# Changing a minibinder against an AraC-type DNA-binding domain-containing protein

The target is the AraC-type DNA-binding domain-containing protein from Acionnavirus monteraybay.

Target sequence: MVIFSKNKYQLAKQITWDDVIKKMENEFELETCTSQFNSTNAPTIILHNGNLPISIFNAVKEIEKDWVTSSCHVYTSFAKSANTFGRHNDNVNVLIVGAIGKVSYKFDDGSEYFVEPGDTLYISAGEYHDPVVHSARATLSISTPQSPTFQV

Starting binder: MKPTINVTRSELRSLLDNNLFDDVLVVPKKDSSFTKRDEIALVGIAYGQYGPEGAADIIERLREN

Predicted starting complex, target first:
Amino acid sequence: MVIFSKNKYQLAKQITWDDVIKKMENEFELETCTSQFNSTNAPTIILHNGNLPISIFNAVKEIEKDWVTSSCHVYTSFAKSANTFGRHNDNVNVLIVGAIGKVSYKFDDGSEYFVEPGDTLYISAGEYHDPVVHSARATLSISTPQSPTFQV
Amino acid sequence: MKPTINVTRSELRSLLDNNLFDDVLVVPKKDSSFTKRDEIALVGIAYGQYGPEGAADIIERLREN
């Protein structure tokens, strides 16, 4: 099941590159950021759950008014040509929330959803999806045990 | 492919504030002053654009500054 919501979260729209770089600064000092890369050219950087800068933490708190969250990772691509993990599924439900720039997700049925700042895309466990980077971007990837059978 | 631009601190700030670094390779301008956070930004952009080799190149350029 895939559910797209336009412009749902306003605090996510307030996240800046300064916030993302502040998160990176912490992960660089802890030597954690490079272990999250598998690509050789124009990689996507995964900034792991924990030690969120206050602006990102507040954005997650806004989302938590609607969702129980298990983790929040920040997916960061500094180039339009950035590699992704390709077509995959996850064994947990994922809520994608746009912060900076534009990323889309293609699904096996031919549908495609574009995620911009404040937009959300819910992807249920087992649903195959293929991310495509359209600009330098930062995206919140939030895992949740919830299923939106009637409301998110 | 992508043109290289040599940025001052203020030019880097402008690229970040306007999300405009996508189509250029961003390198620190020689003899420019950068904060630690600016240096992390430069390294992160290089790593995101060209991986570990890009990050290493920017680190070397910052050491020469």
């Amino acid at each position: 099941m895939v559910i797209f919501s336009k412009n749902k979260y306003q605090l996510a729209k307030q996240i800046t590159w300064d916030d993302v770089i502040k998160k990176m600064e912490n992960e660089f000092e802890l030597e954690t950021c490079t272990s999250q890369f598998n690509s050789t050219n124009a990689p996507t950087i995964i900034l792991h759950n924990g030690n969120l800068p206050i602006s990102i933490f507040n954005a997650v708190k806004e989302i938590e008014k609607d969702w129980v969250t298990s983790s929040c990772h920040v997916y960061t691509s500094f180039a339009k040509s950035a590699n992704t993990f390709g077509r995959h599924n996850d064994n947990v439900n994922v809520l994608i929330v746009g912060a900076i720039g534009k990323v889309s997700y293609k699904f096996d049925d031919g549908s495609e959803y574009f995620v911009e700042p404040g937009d959300t895309l819910y992807i249920s466990a087992g649903e195959y999806h293929d991310p495509v980077v359209h600009s330098a971007r930062a995206t919140l990837s939030i895992s949740t045990p919830q299923s939106p059978t009637f409301q998110v | 492919m992508k043109p290289t631009i040599n940025v001052t601190r203020s030019e880097l700030r402008s690229l970040l504030d306007n999300n405009l670094f996508d189509d250029v390779l961003v390198v620190p301008k020689k003899d420019s002053s950068f904060t630690k956070r600016d240096e992390i930004a430069l390294v992160g952009i290089a790593y995101g654009q060209y991986g570990p080799e890009g990050a290493a190149d920017i680190i070397e350029r910052l050491r020469e500054n």

All structures here, and all effects on binding, are computed rather than measured.

## Trial 1: D23Q

Per the model, D23Q leaves binding about where it was, so the starting design remains the current lead. The binder's loop residue D23 only grazes target K80, and glutamine finds no lasting partner. A few contacts shift elsewhere, but this charge appears dispensable.

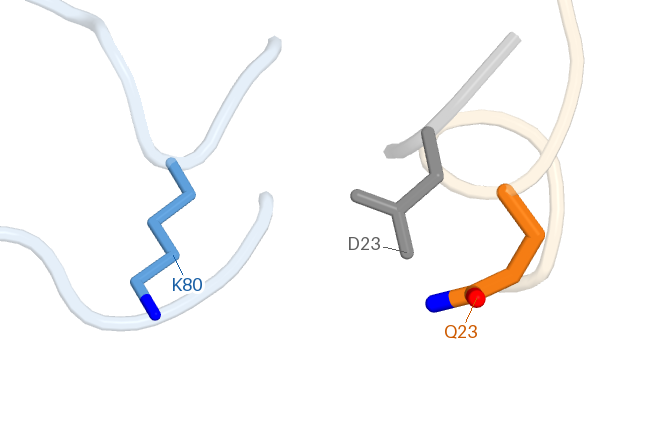
D23Q beside target K80, with the old side chain gray, the new one orange and the target blue. Only one of the repeated predictions is pictured each time, with dashes for its possible hydrogen bonds; some don't hold up in repeat predictions, and the text doesn't count them.

## Trial 2: L16D

It would seem that L16D leaves predicted affinity much lower. In the binder's first helix, L16 rests against target W17 and I21. With aspartate, the model cannot place the binder reliably, probably because a charge gives up water and gains little against this hydrophobic patch.

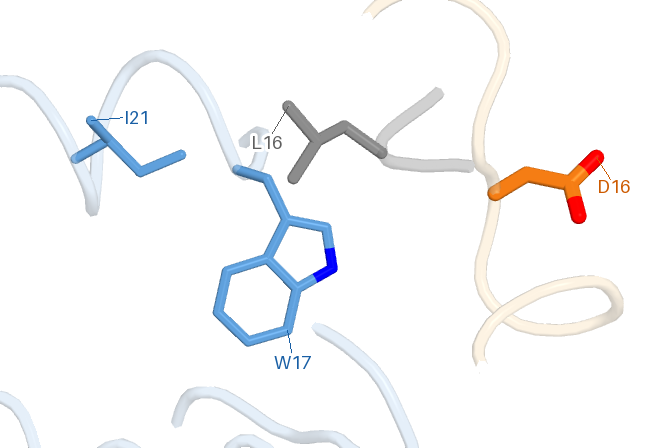
L16D overlaid on the earlier pose, with target W17 and I21.

## Trial 3: F21Y and I45A

When you put F21Y and I45A into the binder, predicted affinity falls sharply. Its loop residue F21 nestles against target W17, F78 and A136, while I45, in its second helix, also meets F78. The variant has no dependable binding pose, and either the added hydroxyl or the shortened side chain could be responsible.

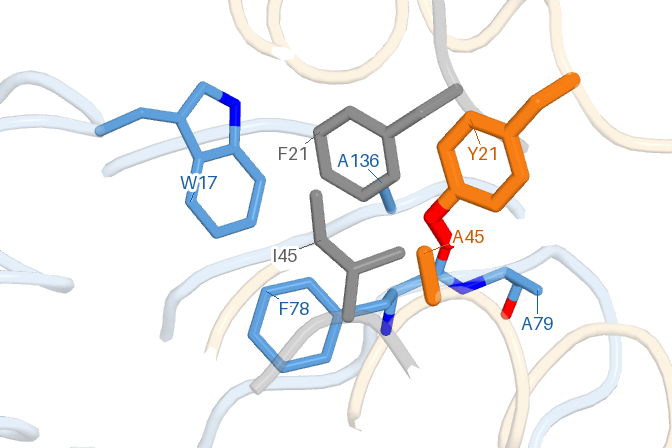
F21Y and I45A with target W17, F78, A79 and A136.

## Trial 4: N19M and I45A

As far as modelled binding goes, N19M with I45A is highly detrimental. The binder's loop residue N19 hydrogen-bonds to target W17 and the backbone of A136. Methionine is a poor substitute for that amide, and alanine offers target F78 less surface. No clear pose emerges, and the two effects cannot be separated.

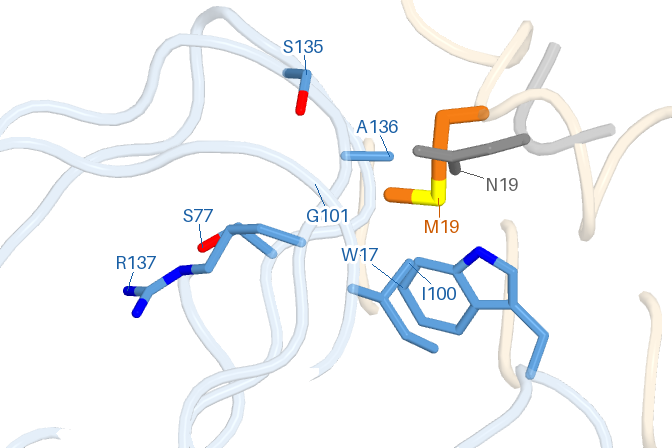
N19M overlaid on the earlier pose, with target residues including W17 and A136.

## Trial 5: G48M

The computed verdict on G48M is strongly detrimental. G48, in the binder's second helix, skims target A42, P43, F78 and A79. Glycine likely permits a close approach that leaves no room for methionine, which would explain why the variant finds no convincing fit.

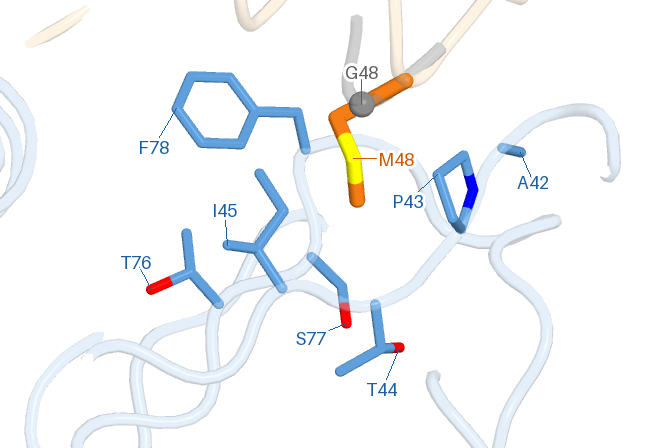
G48M among target residues including A42, P43 and F78.

## Trial 6: L16Q and G44E

Per the model, binding after L16Q and G44E moves steeply downward. Glutamine puts a polar group beside target W17 and I21. Glutamate adds bulk and charge where the binder's second helix brushes the target's hydrophobic M24, I45 and F78. Either change could account for the uncertain pose.

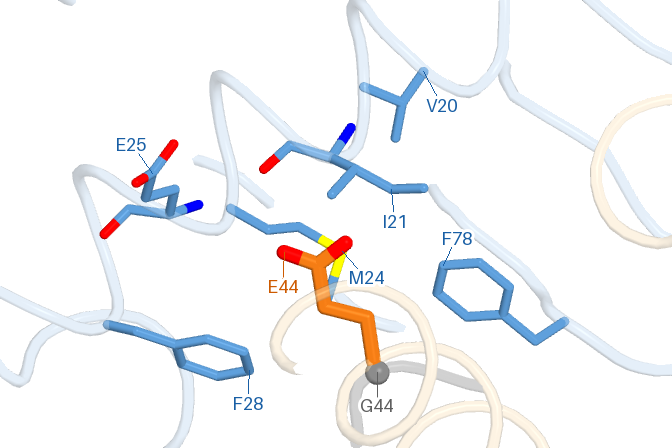
G44E overlaid on the earlier pose, with target residues including M24 and F78.

## Trial 7: L16K

L16K would seem to leave predicted affinity far lower. Leucine's contacts with target W17 and I21 give way to a complex the model cannot settle. Both charges have now fared badly here, suggesting that the patch needs a nonpolar partner.

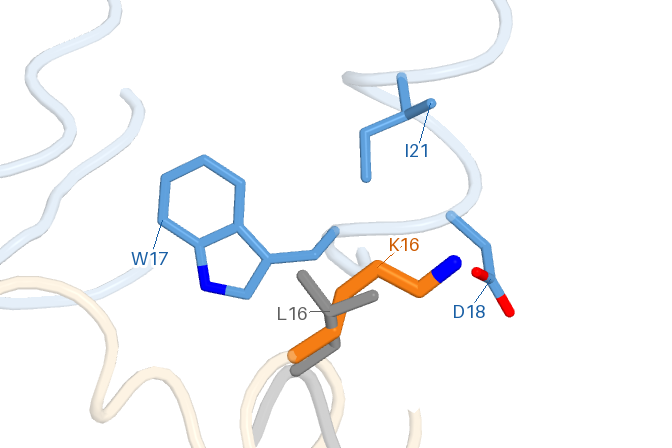
L16K overlaid on the earlier pose, with target W17, D18 and I21.

## Trial 8: I45Y

When you put I45Y into the binder, computed affinity drops a long way. Isoleucine sits against target F78, whereas tyrosine yields no trustworthy arrangement. Aromatic rings can pair well, but this one may be too large for the space.

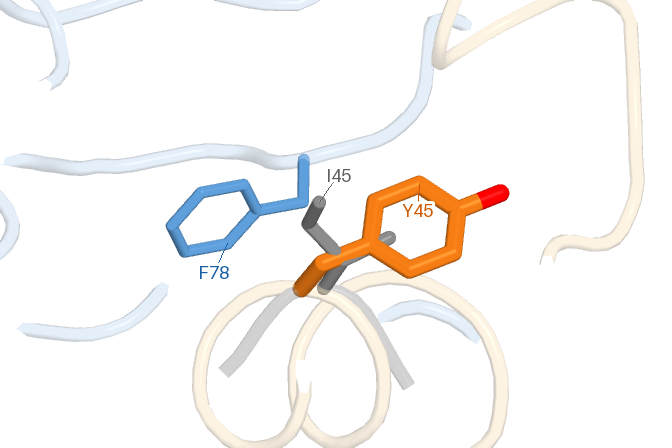
I45Y overlaid on the earlier pose, with target F78.

## Trial 9: R37Y

For predicted binding, R37Y is detrimental. R37, in the binder's second helix, forms a salt bridge with target E25 while lying against the similarly charged K22. Tyrosine leaves the pose in doubt, so losing the bridge plausibly outweighs any relief from repulsion.

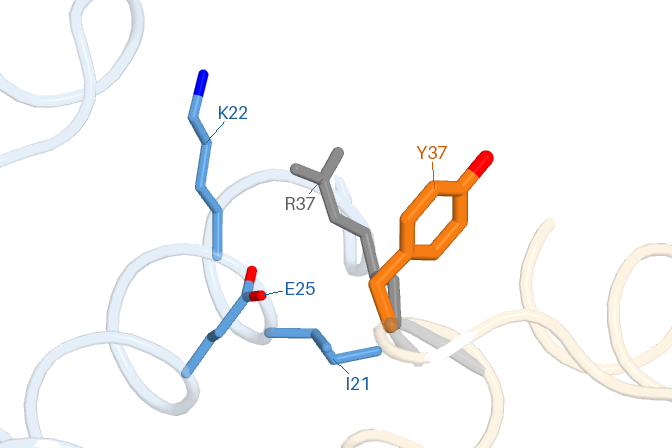
R37Y overlaid on the earlier pose, with target I21, K22 and E25.

## Trial 10: F21H

The model's verdict on F21H is strongly beneficial, and this variant becomes the current lead. Phenylalanine offered target W17, F78 and A136 a nonpolar ring. Histidine keeps a ring against W17 and adds a hydrogen bond to the F78 backbone, a likely source of the gain.

Elsewhere, binder E39 now meets target L30, and the backbone of binder G48 hydrogen-bonds to target S81. Binder D22 gives up its contact with target S135 and its hydrogen bond to A136.

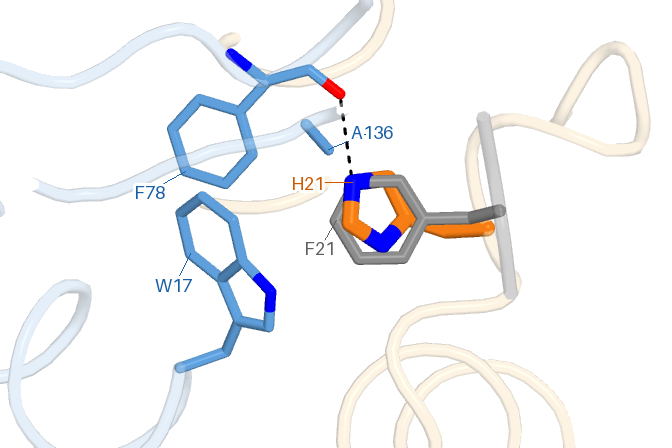
F21H with target W17, F78 and A136.

## Trial 11: Q49R

Per the model, Q49R sends binding far below the current lead's. Q49, in the binder's second helix, lightly touches target A79 and S81. Arginine reaches target F78 and hydrogen-bonds to its backbone, while binder H21 loses that bond and its W17 contact. Binder N19 also loses its bond to W17. Arginine appears to displace a more valuable network.

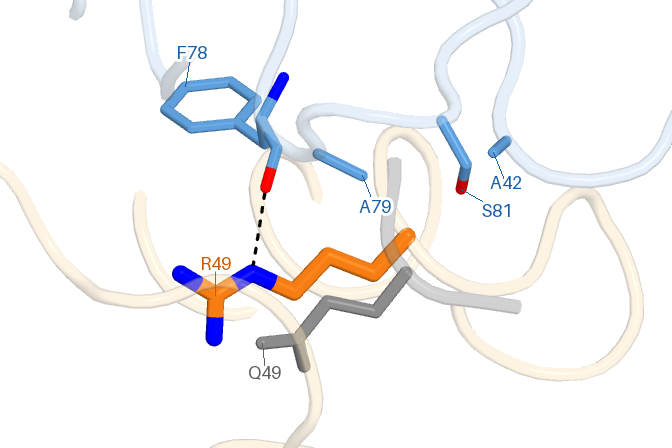
Q49R with target A42, F78, A79 and S81.

## Trial 12: R37V

It would seem that R37V leaves modelled affinity much lower. In the current lead, R37 forms salt bridges with target D18 and E25 and lies along I21 and K22. Valine lacks both the charge and the reach, which may be why no reliable pose appears.

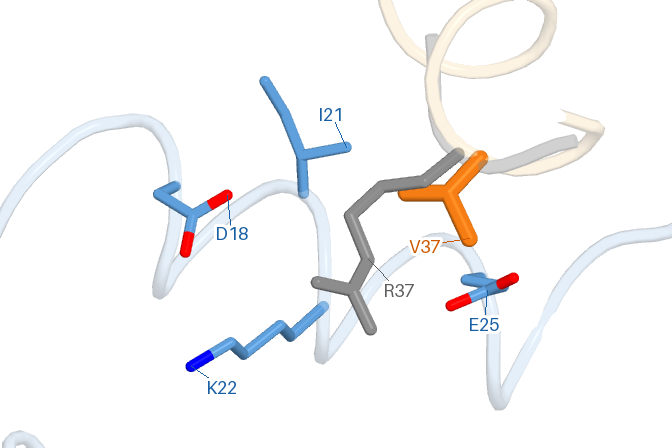
R37V overlaid on the earlier pose, with target D18, I21, K22 and E25.

## Trial 13: R37N

Put R37N into the binder, and predicted affinity plunges. Asparagine is polar but short and neutral, so it cannot replace the bridges to target D18 and E25, and the pose is again unresolved. Alongside tyrosine and valine, it points to a need for a long, positive side chain.

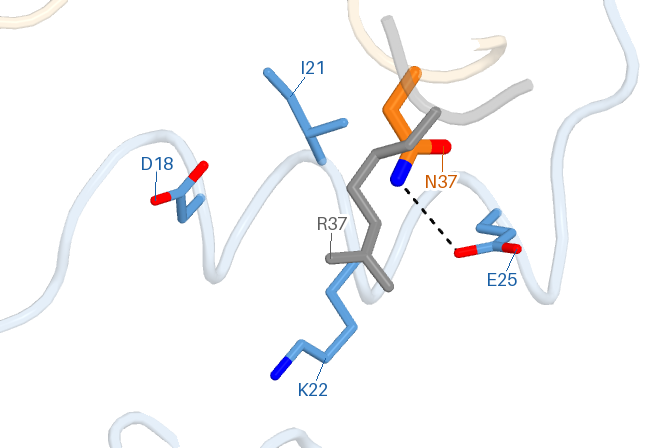
R37N with target D18, I21, K22 and E25.

## Trial 14: Y47R and A55T

As far as computed binding goes, Y47R with A55T is very damaging. Y47, in the binder's second helix, lies against target F37, P43 and I45 and hydrogen-bonds to N38. A55, in its third helix, just reaches target T34. The variant cannot be placed with confidence. Losing the ring seems the likelier cause, though neither change is tested alone.

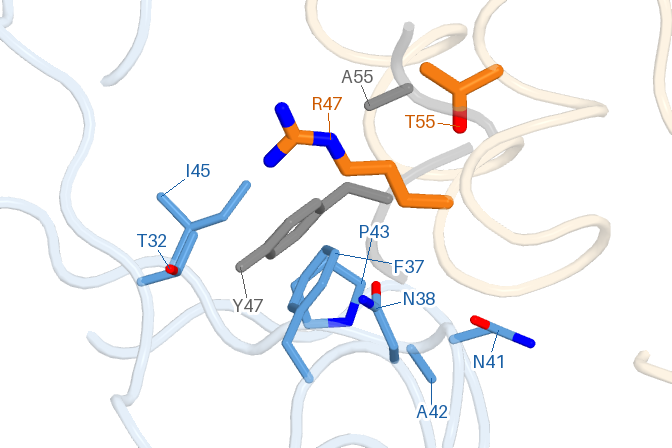
Y47R and A55T with target residues including F37, N38, P43 and I45.

## Trial 15: H21R and R63K

The predicted verdict on H21R with R63K is strongly detrimental. Arginine at 21 loses histidine's hold on target W17 and the F78 backbone. Binder N19 loses its W17 bond too, although binder L20 picks up F78. In the third helix, lysine drops R63's faint contact with target E31. The losses cluster around position 21, but R63K may contribute.

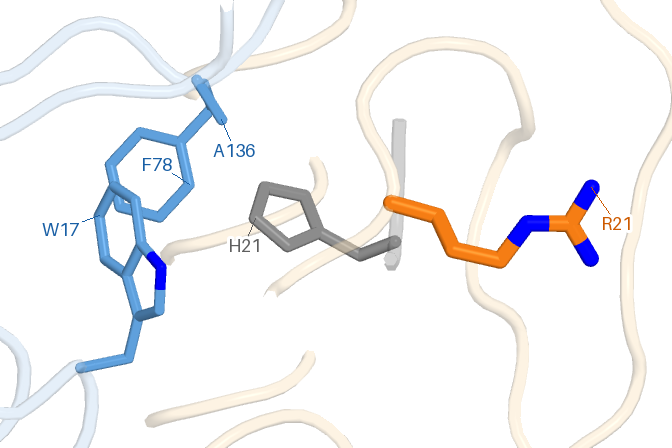
H21R with target W17, F78 and A136.

## Trial 16: D22V

Per the model, binding after D22V moves sharply downward. The binder's loop residue D22 sits against target A79 and hydrogen-bonds to the K80 backbone. Valine's side chain cannot make that bond, a plausible reason for its ill-defined pose.

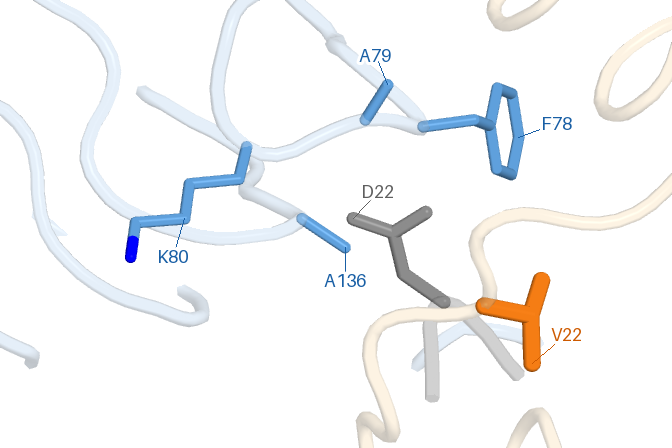
D22V with target F78, A79, K80 and A136.

## Trial 17: Q49L and A55G

Together, Q49L and A55G would seem to leave predicted affinity lower. Leucine sits more firmly against target A79, while glycine loses a light touch on T34 and may loosen its helix. The binder's loop gains some packing, but the hydrogen bonds from its H21 and G48 vanish, as does the salt bridge from its K36 to target E29. Those losses may explain the decline, whichever change causes them.

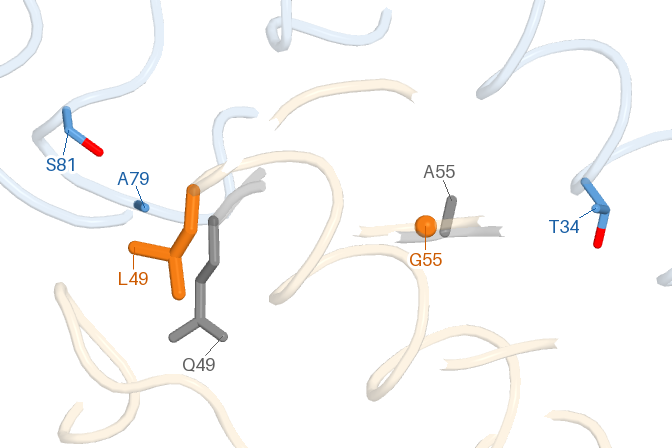
Q49L and A55G with target T34, A79 and S81.

## Trial 18: Y50E and E60K

When you put Y50E and E60K into the binder, predicted affinity rises, and both join F21H in the current lead. These positions, in the second and third helices respectively, have no consistent contact with the target before or after. The contacts do not explain the gain, and neither change can be credited alone.

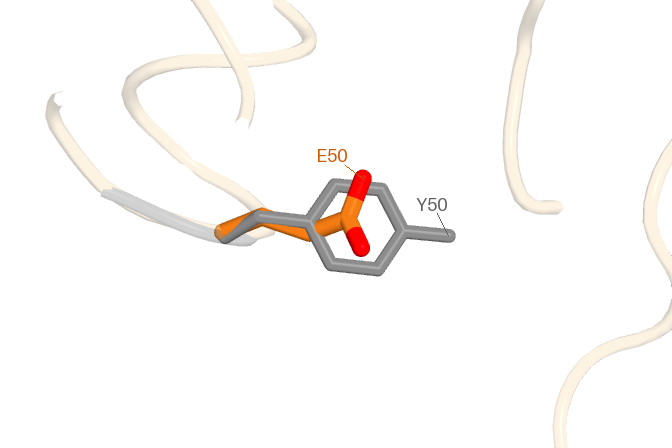
Y50E, with no target residue close enough to be drawn.

## Trial 19: I45S

As far as predicted binding goes, I45S is highly detrimental. Serine hardly reaches target F78, where isoleucine sat snugly. New contacts from binder D22 and D23, including a salt bridge to target K80, do not compensate. With tyrosine also faring badly, the site seems to prefer a medium-sized hydrophobic group.

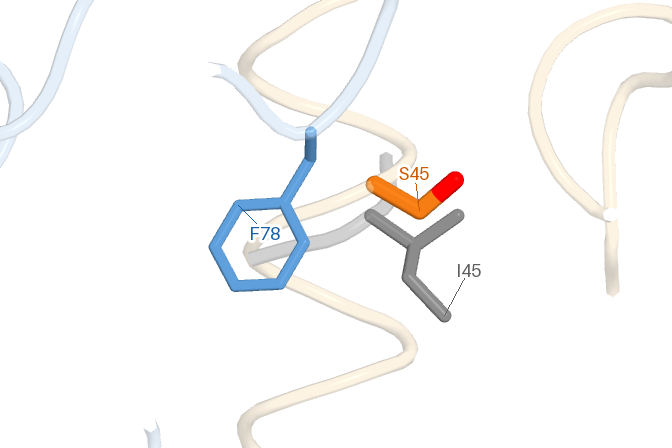
I45S with target F78.

## The final design: F21H, Y50E and E60K

The best design overall comes from trial 18 and is predicted to bind far better than the start.

Final binder: MKPTINVTRSELRSLLDNNLHDDVLVVPKKDSSFTKRDEIALVGIAYGQEGPEGAADIIKRLREN

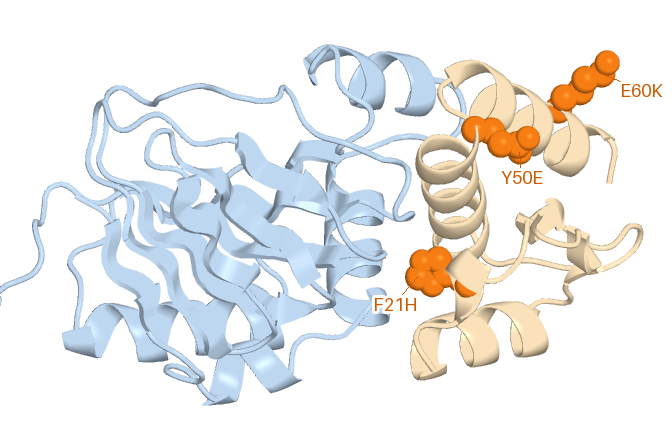
The final complex, with the target pale blue, the binder pale orange and the side chains changed by F21H, Y50E and E60K as orange spheres.

## What this target wants from a binder

The predictions favor well-fitted hydrophobic side chains: leucine at binder position 16 against target W17 and I21, and isoleucine at 45 against target F78. Glycine suits the close approach at 48. Keeping binder G44 and Y47 also looks sensible, though that evidence comes from paired changes.

They also favor specific polar partners. Histidine at 21 combines a ring against target W17 with a hydrogen bond to the F78 backbone, aspartate at 22 engages the target's K80 backbone, and arginine at 37 reaches target D18 and E25. Binder N19 adds a bond to target W17, though it is never changed alone. The binder's E50 and K60 are favored as a pair, for unclear reasons.

The predictions argue against charge at 16, valine at 22, neutral replacements at 37, serine or tyrosine at 45, bulk at 48 and arginine at 49. A new contact seems to be a poor trade when it costs the binder its hydrogen bonds around H21.